# Substitutions in a minibinder for an McrBC component

The target is the McrBC 5-methylcytosine restriction system component from Pseudomonadota, possibly a single domain of it.

Target sequence: MGSATESPRCFWRSCCAPNHDARAGQGISLLFAMNDLFEAYIAALARKALRGSNLTIHSQGGLRYCLMEEGDGGRQRFQTTPDILIKQNGRIQMVIDTKWKLIGRNPEDKKRGVSQSDVYQMMAYARLYQCPEVMLLYPHHVGLGADALDAGYGILGGDERLTIASVRLDLVEAEVAQRLSWLISKYIPTLHGEMV

Starting binder sequence: MEEGEVMLNFFPYTDKEGNERVLVILITKDETIKVILGDEGEKFDKEVKIKESVDREKAEKFLKNITPEKVINFLGSLLEGKEINLD

This is the structural model for those sequences.
């Protein structure tokens, strides 16, 4: 019941070093590892949002390797750990990576301020996990406009899709969870009523 | 300070009129400094103008009851351009 149900508290404690001498500075300094905190927050709310559905969420899973050594017993190297895997009927349908970065700050930038390394990572996940949908999820901010971002791209050289999305973080947990449920359900191709 | 890390600094002080205030400083990598609150800029912000101020009692309550969710909501509100709300 207690602290064991709040996994982000482990990150908060390890990344927070309060000012030990408040008399000297009269202040308190808190340092947050926001990449880890954001990932944990999204994973927890996505798990809550999908409870009772036919979708399951797996955080820090997958664990597939990128490469296999030649001529050395086939030892595998360069293991990956996608932030979030969404499964339906045992099949990986979506990989989500969360990124604590401010994108879209320049409206003239057709790349939306998304780094190529983030895109390359998601292309690699789509291939490695044989996953039709991959998503980069960023914090929303007023510079992206009034509506949260939801931009889809086809991955060249394959049939996978990359979605670049944002989520508002000033909302109550239920609203964030609803946003996550909508994003996930929208892009999984086996919607109810569409099955053949 | 590493990429993706955010530092929140809360500095209680007393202004020239005797009011108890709290200066909140948000620091990110690459030294993007956002002074959320400032009073006349006497000690902390030779380069920063006065911003918003918050009630010291609210700031102390926020720190006493801090949780990861409150940090995310606080930063989320700043990302949306909202006024500081420590409730």
């Amino acid at each position: 019941m207690g602290s064991a149900t709040e996994s982000p508290r482990c990150f908060w404690r390890s990344c927070c070093a309060p000012n030990h001498d408040a008399r000297a500075g009269q202040g308190i300094s808190l340092l947050f590892a926001m990449n880890d905190l954001f990932e944990a927050y999204i994973a927890a709310l996505a798990r809550k949002a999908l409870r009772g559905s036919n979708l399951t969420i797996h955080s820090q899973g997958g664990l597939r390797y990128c490469l296999m050594e030649e001529g050395d017993g086939g030892r595998q190297r360069f293991q990956t750990t996608p932030d979030i895997l969404i499964k339906q009927n045992g099949r990986i349908q979506m990989v989500i990576d969360t990124k604590w970065k401010l994108i879209g700050r320049n409206p003239e930038d057709k790349k939306r301020g998304v780094s190529q390394s983030d895109v390359y990572q998601m292309m690699a996940y789509a291939r490695l996990y044989q996953c039709p949908e991959v998503m980069l999820l960023y914090p929303h901010h007023v510079g992206l406009g009034a509506d949260a971002l939801d931009a889809g791209y086809g991955i060249l050289g394959g049939d996978e899709r990359l979605t670049i999305a944002s989520v508002r973080l000033d909302l109550v947990e239920a609203e964030v969870a609803q946003r996550l449920s909508w994003l996930i359900s929208k892009y999984i191709p086996t919607l109810h009523g569409e099955m053949v | 300070m590493e990429e993706g890390e955010v530092m929140l600094n809360f500095f209680p002080y007393t202004d020239k009129e005797g009011n108890e205030r709290v200066l909140v400083i948000l620091i990110t990598k690459d030294e993007t400094i956002k002074v959320i609150l400032g009073d006349e800029g006497e000690k902390f912000d030779k380069e920063v103008k006065i911003k918003e101020s918050v009630d010291r009692e609210k700031a102390e309550k926020f720190l006493k009851n801090i949780t990861p969710e409150k940090v995310i909501n606080f930063l989320g509100s700043l990302l949306e351009g909202k006024e500081i709300n420590l409730d």

All structures here are computed, so every effect on binding is a prediction and not a measurement.

## M7R and G76L

Engineered into the starting binder, M to R at position 7 and G to L at position 76 greatly loosen predicted binding. Originally, binder M7 rests against target L31, and binder G76 grazes target L169 and D170. The variant has no reliable pose, so neither substitution can be singled out. The starting binder remains the template, the best design so far.

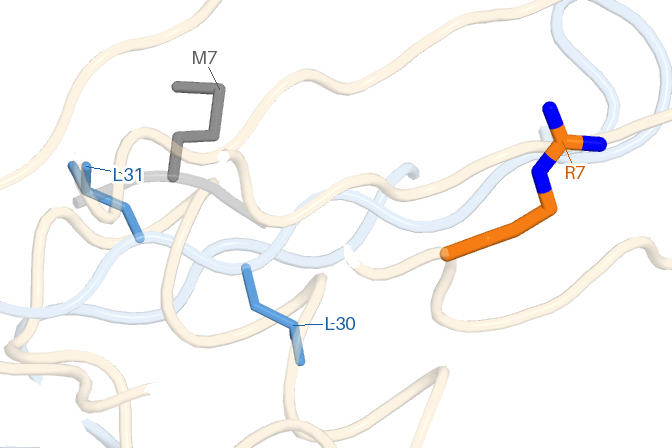
M to R at position 7 is overlaid on the earlier pose, with the old side chain gray, the new one orange and target L30 and L31 blue. Throughout, dashed lines are the polar contacts of just the one model drawn; a bond that most other predictions lack is treated as absent in the text.

## M7R and I36V

The variant with M to R at position 7 and I to V at position 36 is predicted to enhance affinity. Binder R7 keeps the contact with target L31 and adds a hydrogen bond to target S29, as suits a long side chain with a polar tip. Binder V36 meets target H141, whereas I36 had no steady partner, and binder T32 reaches target R105.

Both substitutions enter the template. Since R7 is tolerated here, L76 probably caused the previous loss.

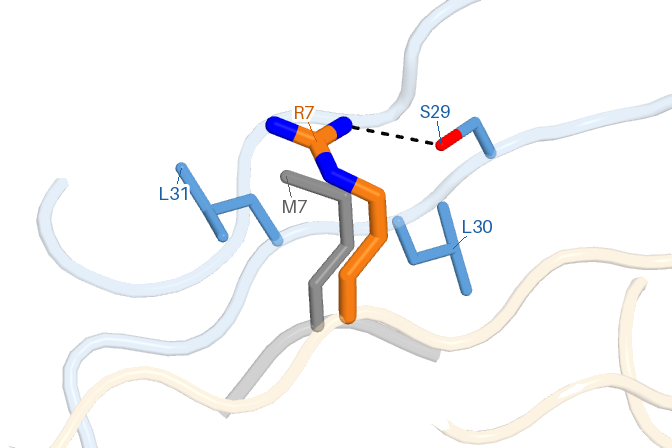
M to R at position 7 appears beside target S29, L30 and L31.

## P12T, I33Y and P68L

Computed against the template, P to T at position 12, I to Y at position 33 and P to L at position 68 are strongly negative for binding. Binder T12 only brushes target G25 and Q26, where proline packed, and binder Y33 loses isoleucine's contact with target L102. Binder L68 trades target W12 for Y41, and the hydrogen bond from binder R7 disappears. The damage may have several sources, and the template stands.

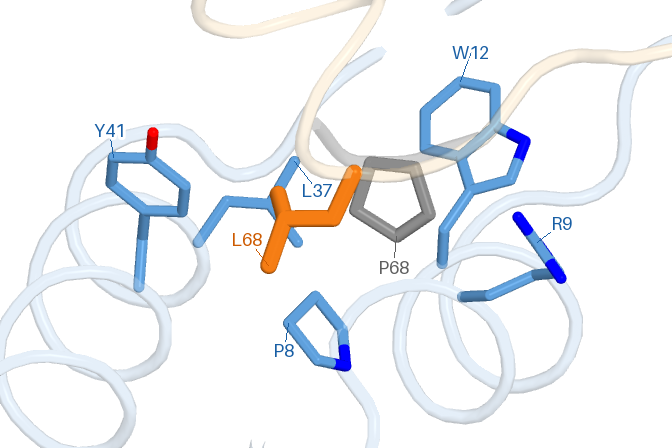
P to L at position 68 is shown with target W12, L37 and Y41.

## I66V, P68I and V71Y

Introducing I to V at position 66, P to I at position 68 and V to Y at position 71 sharply weakens modeled binding. All three new residues touch target W12, but the pose moves, and binder G4 and V6 lose their backbone hydrogen bonds to target M34 and F32. Extra bulk on this hydrophobic patch may pry the binder's first strand from the target. None is kept.

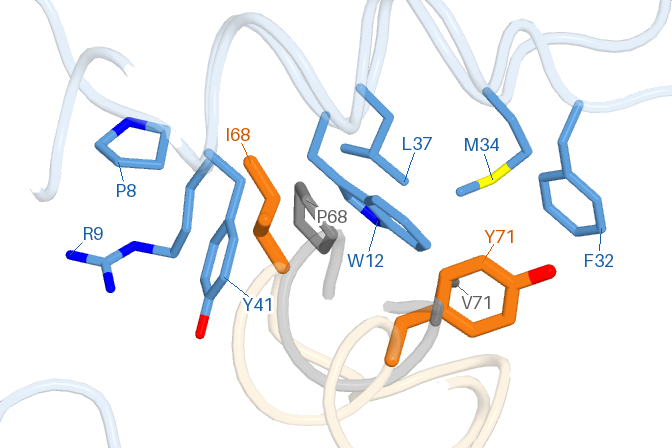
P to I at position 68 and V to Y at position 71 appear with target W12, F32 and L37.

## L8M, F11K, T32V and K82Y

The variant with L to M at position 8, F to K at position 11, T to V at position 32 and K to Y at position 82 has much lower predicted affinity. It cannot be placed reliably and is dropped. In the template, binder L8 lies against target F32, binder T32 hydrogen-bonds to target R105, and binder K82 forms a salt bridge with target D170. Losing the hydroxyl and the charge could both contribute.

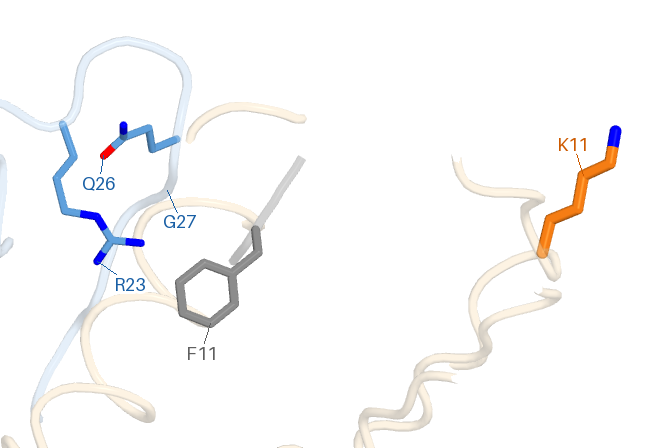
F to K at position 11 is overlaid on the earlier pose near target R23, Q26 and G27.

## P12L and T67S

Relative to the template, P to L at position 12 with T to S at position 67 computes as negative for binding. Unlike proline, leucine has a backbone NH, and binder L12 makes backbone hydrogen bonds with target G25 and Q26. However, binder R7 loses its bond to target S29, and binder T32 leaves target L102 and R105. These losses may outweigh the gain, and the template is unchanged.

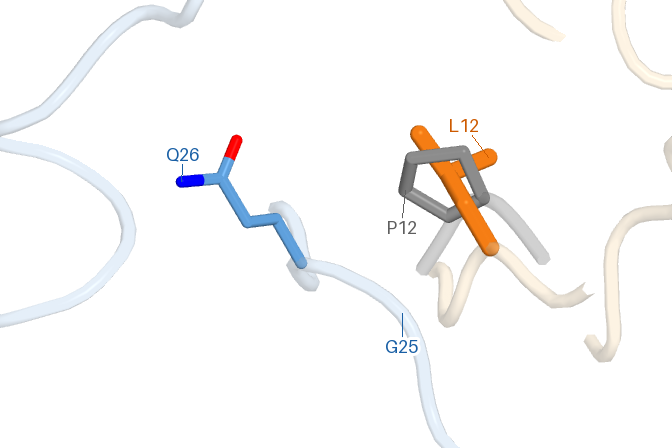
P to L at position 12 is shown near target G25 and Q26, with the old binder overlaid on the new pose.

## I72N, S77V and L79Y

Built into the template, I to N at position 72, S to V at position 77 and L to Y at position 79 severely loosen predicted binding. No dependable pose emerges, and the variant is discarded. Binder I72 had nestled against target L37, Y41 and L169, a hydrophobic setting that probably suits asparagine poorly. Tyrosine may also crowd the place of binder L79 beside target L102 and H141.

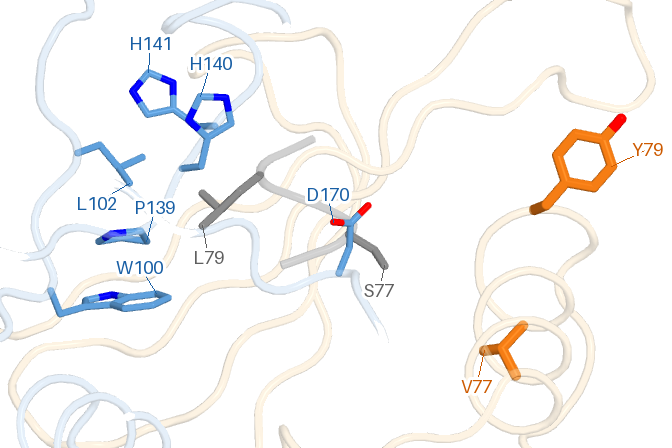
L to Y at position 79 and S to V at position 77 are overlaid on the earlier pose near target L102, H141 and D170.

## P68I, N73V and E80W

The variant with P to I at position 68, N to V at position 73 and E to W at position 80 is predicted to lower affinity greatly. Its placement is uncertain, leaving only the old contacts as clues. Binder N73 hydrogen-bonds to the backbone of target L169 and L171, which a valine side chain cannot do, and the other substitutions enlarge residues already touching the target. The template stays.

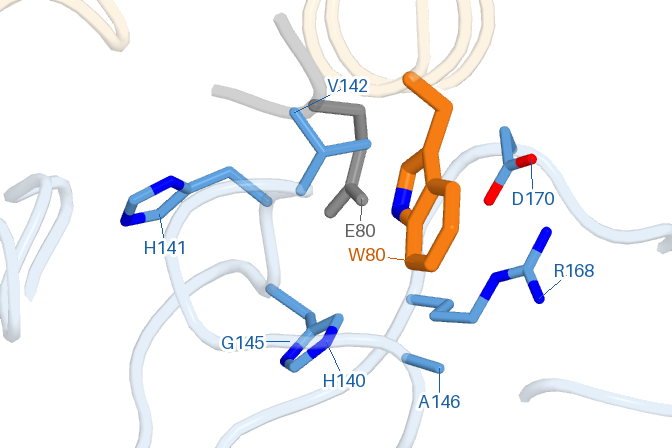
E to W at position 80 appears with target H141, R168 and D170.

## E5Y, N9S, L63F and I66H

For E to Y at position 5, N to S at position 9, L to F at position 63 and I to H at position 66, the computed outcome is strongly negative. There is no trustworthy pose, and nothing carries forward. Serine may be too short to replace binder N9 in bonding to target S29, while histidine brings polarity near target W12, L30 and F32.

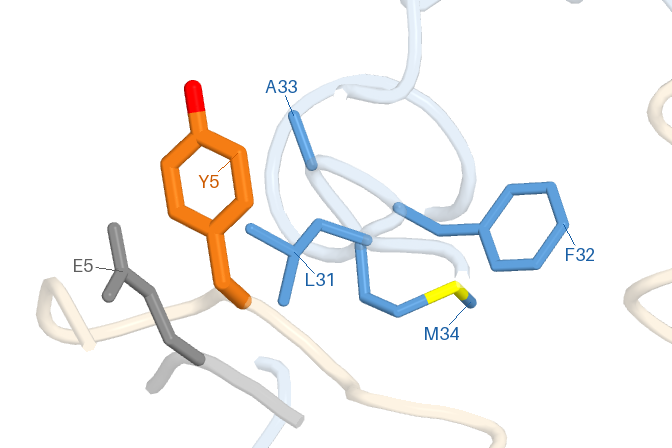
E to Y at position 5 is shown beside target L31 through M34.

## G4N and L23G

Introducing G to N at position 4 and L to G at position 23 greatly weakens predicted binding. Binder N4 keeps the backbone bond to target M34 and adds contact with target N35, but binder T32 parts from target L102 and R105. Position 23 has no steady target contact before or after, so glycine may act indirectly by destabilizing the binder's second strand. The pair is set aside.

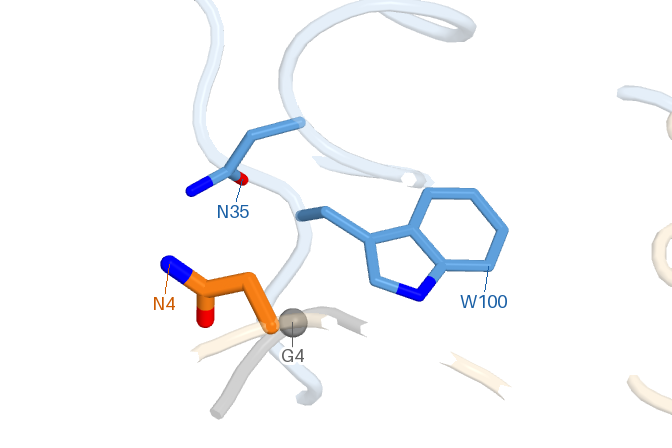
G to N at position 4 appears near target N35 and W100.

## G4W, V6M and V71F

The variant with G to W at position 4, V to M at position 6 and V to F at position 71 is modeled as strongly affinity-lowering. In the template, binder G4 and V6 pair with the backbone of target M34 and F32, and binder V71 touches target W12, F32 and L37. Larger side chains may overfill this region, though no reliable pose is available to confirm it. The template is retained.

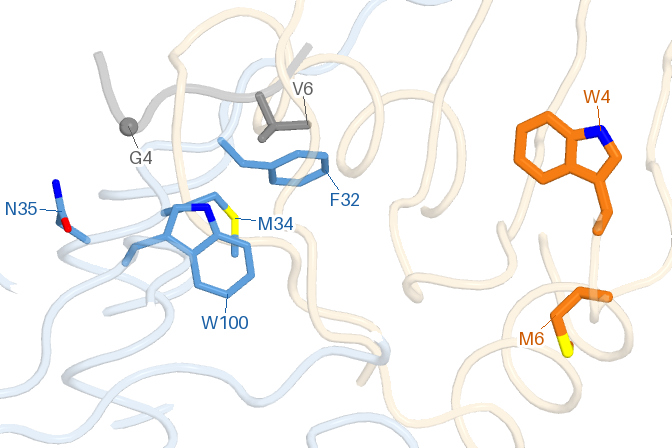
V to M at position 6 and G to W at position 4 are overlaid on the earlier pose near target F32, M34 and W100.

## V36D and G76Y

Computed against the template, V to D at position 36 and G to Y at position 76 are negative for binding. Binder Y76 reaches target P139, H140, L169 and D170, even bonding to the H140 backbone. Yet the pose changes, binder D36 loses target H141, and binder T32 loses target L102 and R105. The ring may displace the binder, or the new charge may be unwelcome. Neither is kept.

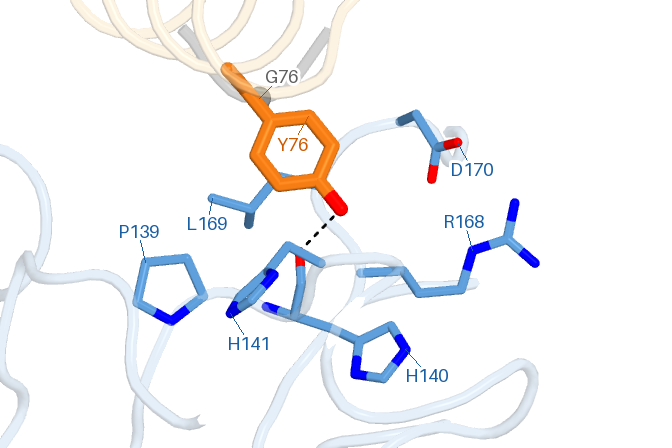
G to Y at position 76 is shown with target P139, H140, L169 and D170.

## K34P, K46D and L63R

Engineered into the template, K to P at position 34, K to D at position 46 and L to R at position 63 tighten predicted binding. Positions 34 and 46 have no steady target partner, and binder R63 touches target I28 as leucine did. Binder F10 gains target L30 while binder P12 loses target Q26. These contacts do not clearly explain the improvement. All three substitutions join the template.

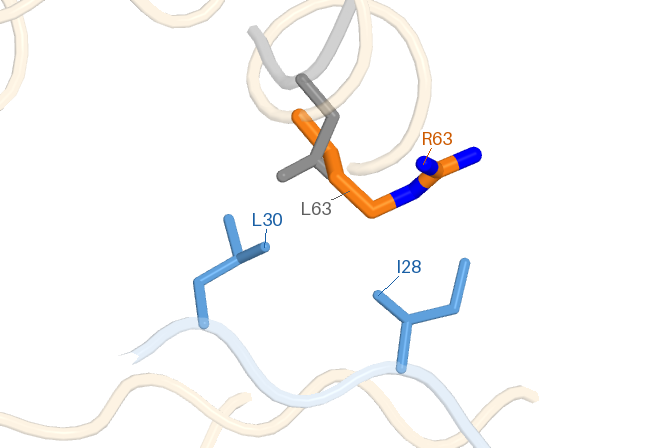
L to R at position 63 appears beside target I28 and L30.

## V35K, R63L and S77K

The variant with V to K at position 35, R to L at position 63 and S to K at position 77 is predicted to be affinity-enhancing. Binder K77 lies against target D170, which serine only grazed, and binder N73 gains a bond to that residue's backbone. A positive charge near the aspartate plausibly helps. Binder K35 has no steady contact, and the restored L63 skims target I28 and L30.

This variant becomes the template, which suggests that arginine at position 63 is dispensable.

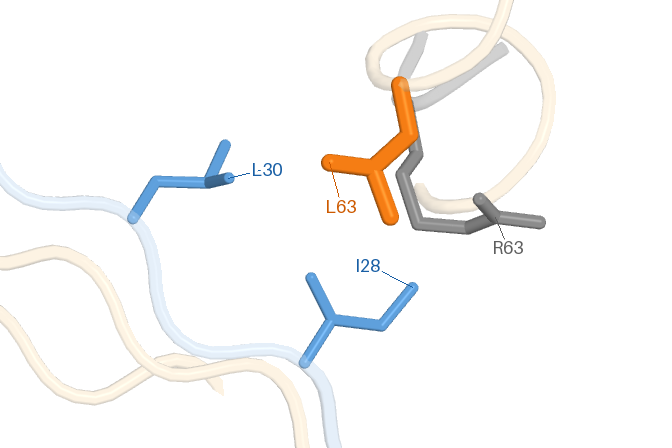
R to L at position 63 appears beside target I28 and L30.

## G4N and E80S

Compared with the template, G to N at position 4 with E to S at position 80 computes as roughly flat for binding. Binder N4 again touches target N35. Binder S80 gives up glutamate's packing against target R168 and D170, but also its likely repulsion from D170, while binder K82 loses its salt bridge. These effects may cancel, and the template stays. Tolerance of N4 points to G23 as the earlier liability.

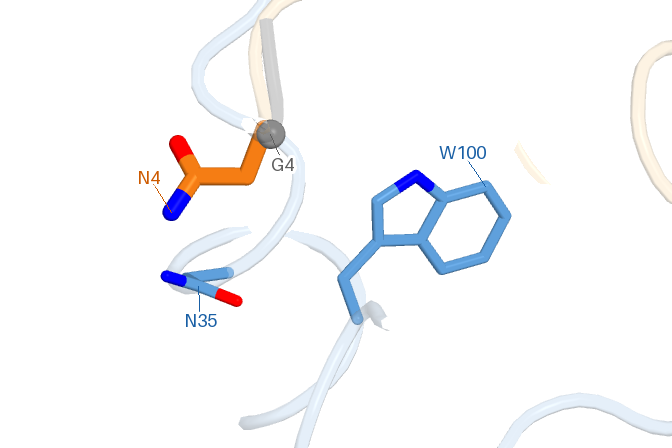
G to N at position 4 is shown near target N35 and W100, with the old binder overlaid on the new pose.

## K16E, V22A and E52F

Introducing K to E at position 16, V to A at position 22 and E to F at position 52 essentially preserves predicted binding. None of these positions steadily touches the target before or after, which fits the result, although binder L63 settles against target L30. The template is unchanged.

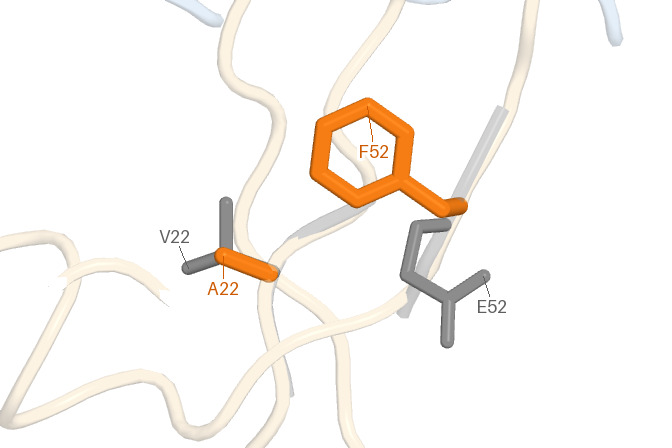
V to A at position 22 and E to F at position 52 are shown with the old binder overlaid on the new pose and no target residue near enough to draw.

## T14V, V22A, D39I and E80R

The variant with T to V at position 14, V to A at position 22, D to I at position 39 and E to R at position 80 has higher predicted affinity. Only position 80 steadily contacts the target. There arginine replaces a negative charge beside target D170, a plausible benefit that this combination does not isolate.

The pose also shifts. Binder V6 and F10 gain packing against target F32 and L30, and binder D30 hydrogen-bonds to target W100, while binder I72 and N73 release target L169. All four substitutions are carried forward.

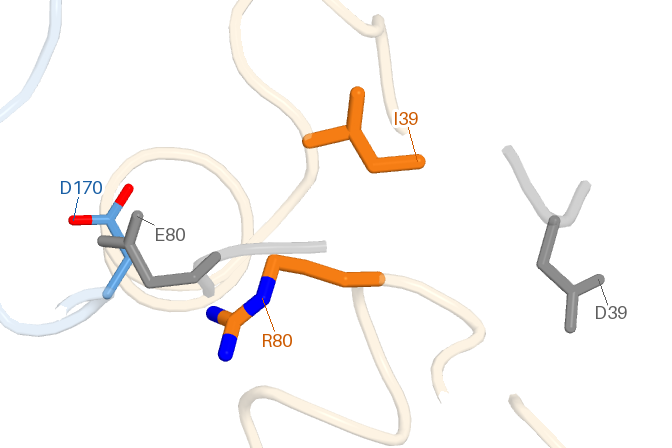
E to R at position 80 and D to I at position 39 are shown with target D170, the old binder overlaid on the new pose.

## G4V, E40I, P68I and E69N

Computed against the template, G to V at position 4, E to I at position 40, P to I at position 68 and E to N at position 69 are strongly negative for binding. Binder N69 hydrogen-bonds to target E173 but forfeits glutamate's salt bridge with target K48. Binder I68 loses proline's contacts with target F11 and A40, and binder I40 leaves target V142. The pose moves, and binder V6 and F10 surrender their recent gains. Any of these losses could matter, and the template stands.

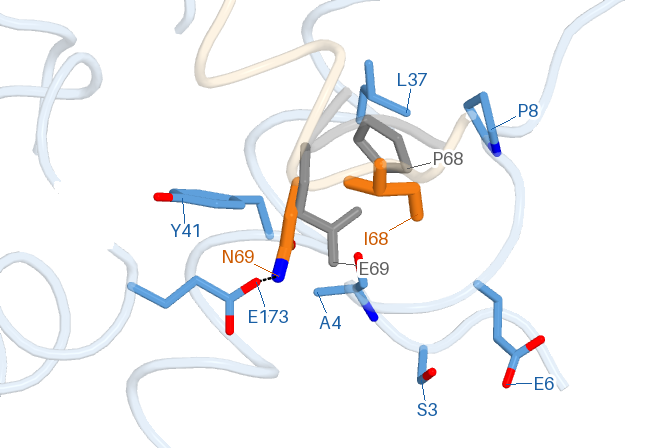
P to I at position 68 and E to N at position 69 appear with target P8, L37, Y41 and E173.

## The resulting design

The best design overall is the template formed by the substitutions at positions 14, 22, 39 and 80. It also carries R7, P34, K35, V36, D46 and K77, and its predicted binding is far better than that of the starting binder, with a confidently modeled interface.

Final binder sequence: MEEGEVRLNFFPYVDKEGNERALVILITKDETIPKVLGIEGEKFDDEVKIKESVDREKAEKFLKNITPEKVINFLGKLLRGKEINLD

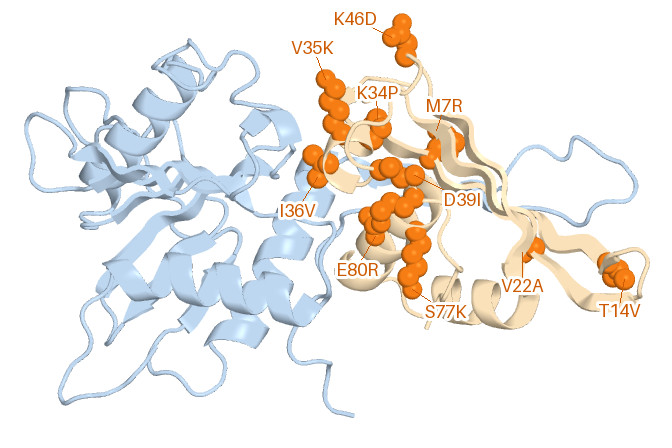
The whole final complex shows the target in pale blue and the binder in pale orange, with side chains that differ from the start as orange spheres.

## What this target wants from a binder

The predictions favor a binder strand whose positions 4, 6, 8 and 10 pair with the backbone of target M34, F32, L30 and I28. Hydrophobic side chains at binder 6, 8 and 10 cover those residues, while binder R7 and N9 hydrogen-bond to target S29.

Alongside, the models favor compact nonpolar residues: binder P68, V71 and I72 on the patch around target F32, L37 and Y41, and binder I33 and V36 against target W100. Complementary charges border these patches, with binder E31 near target R105, binder E69 near target K48 and binder R80 near target D170.

The predictions disfavor replacing binder P68 with leucine or isoleucine, placing aromatic rings at position 71, or adding bulk at position 76. Every such variant fares worse, although each carries other substitutions too. Glycine at binder position 23 also looks risky. Added local contacts appear to be a poor trade when they disturb the paired strand or its neighboring helices.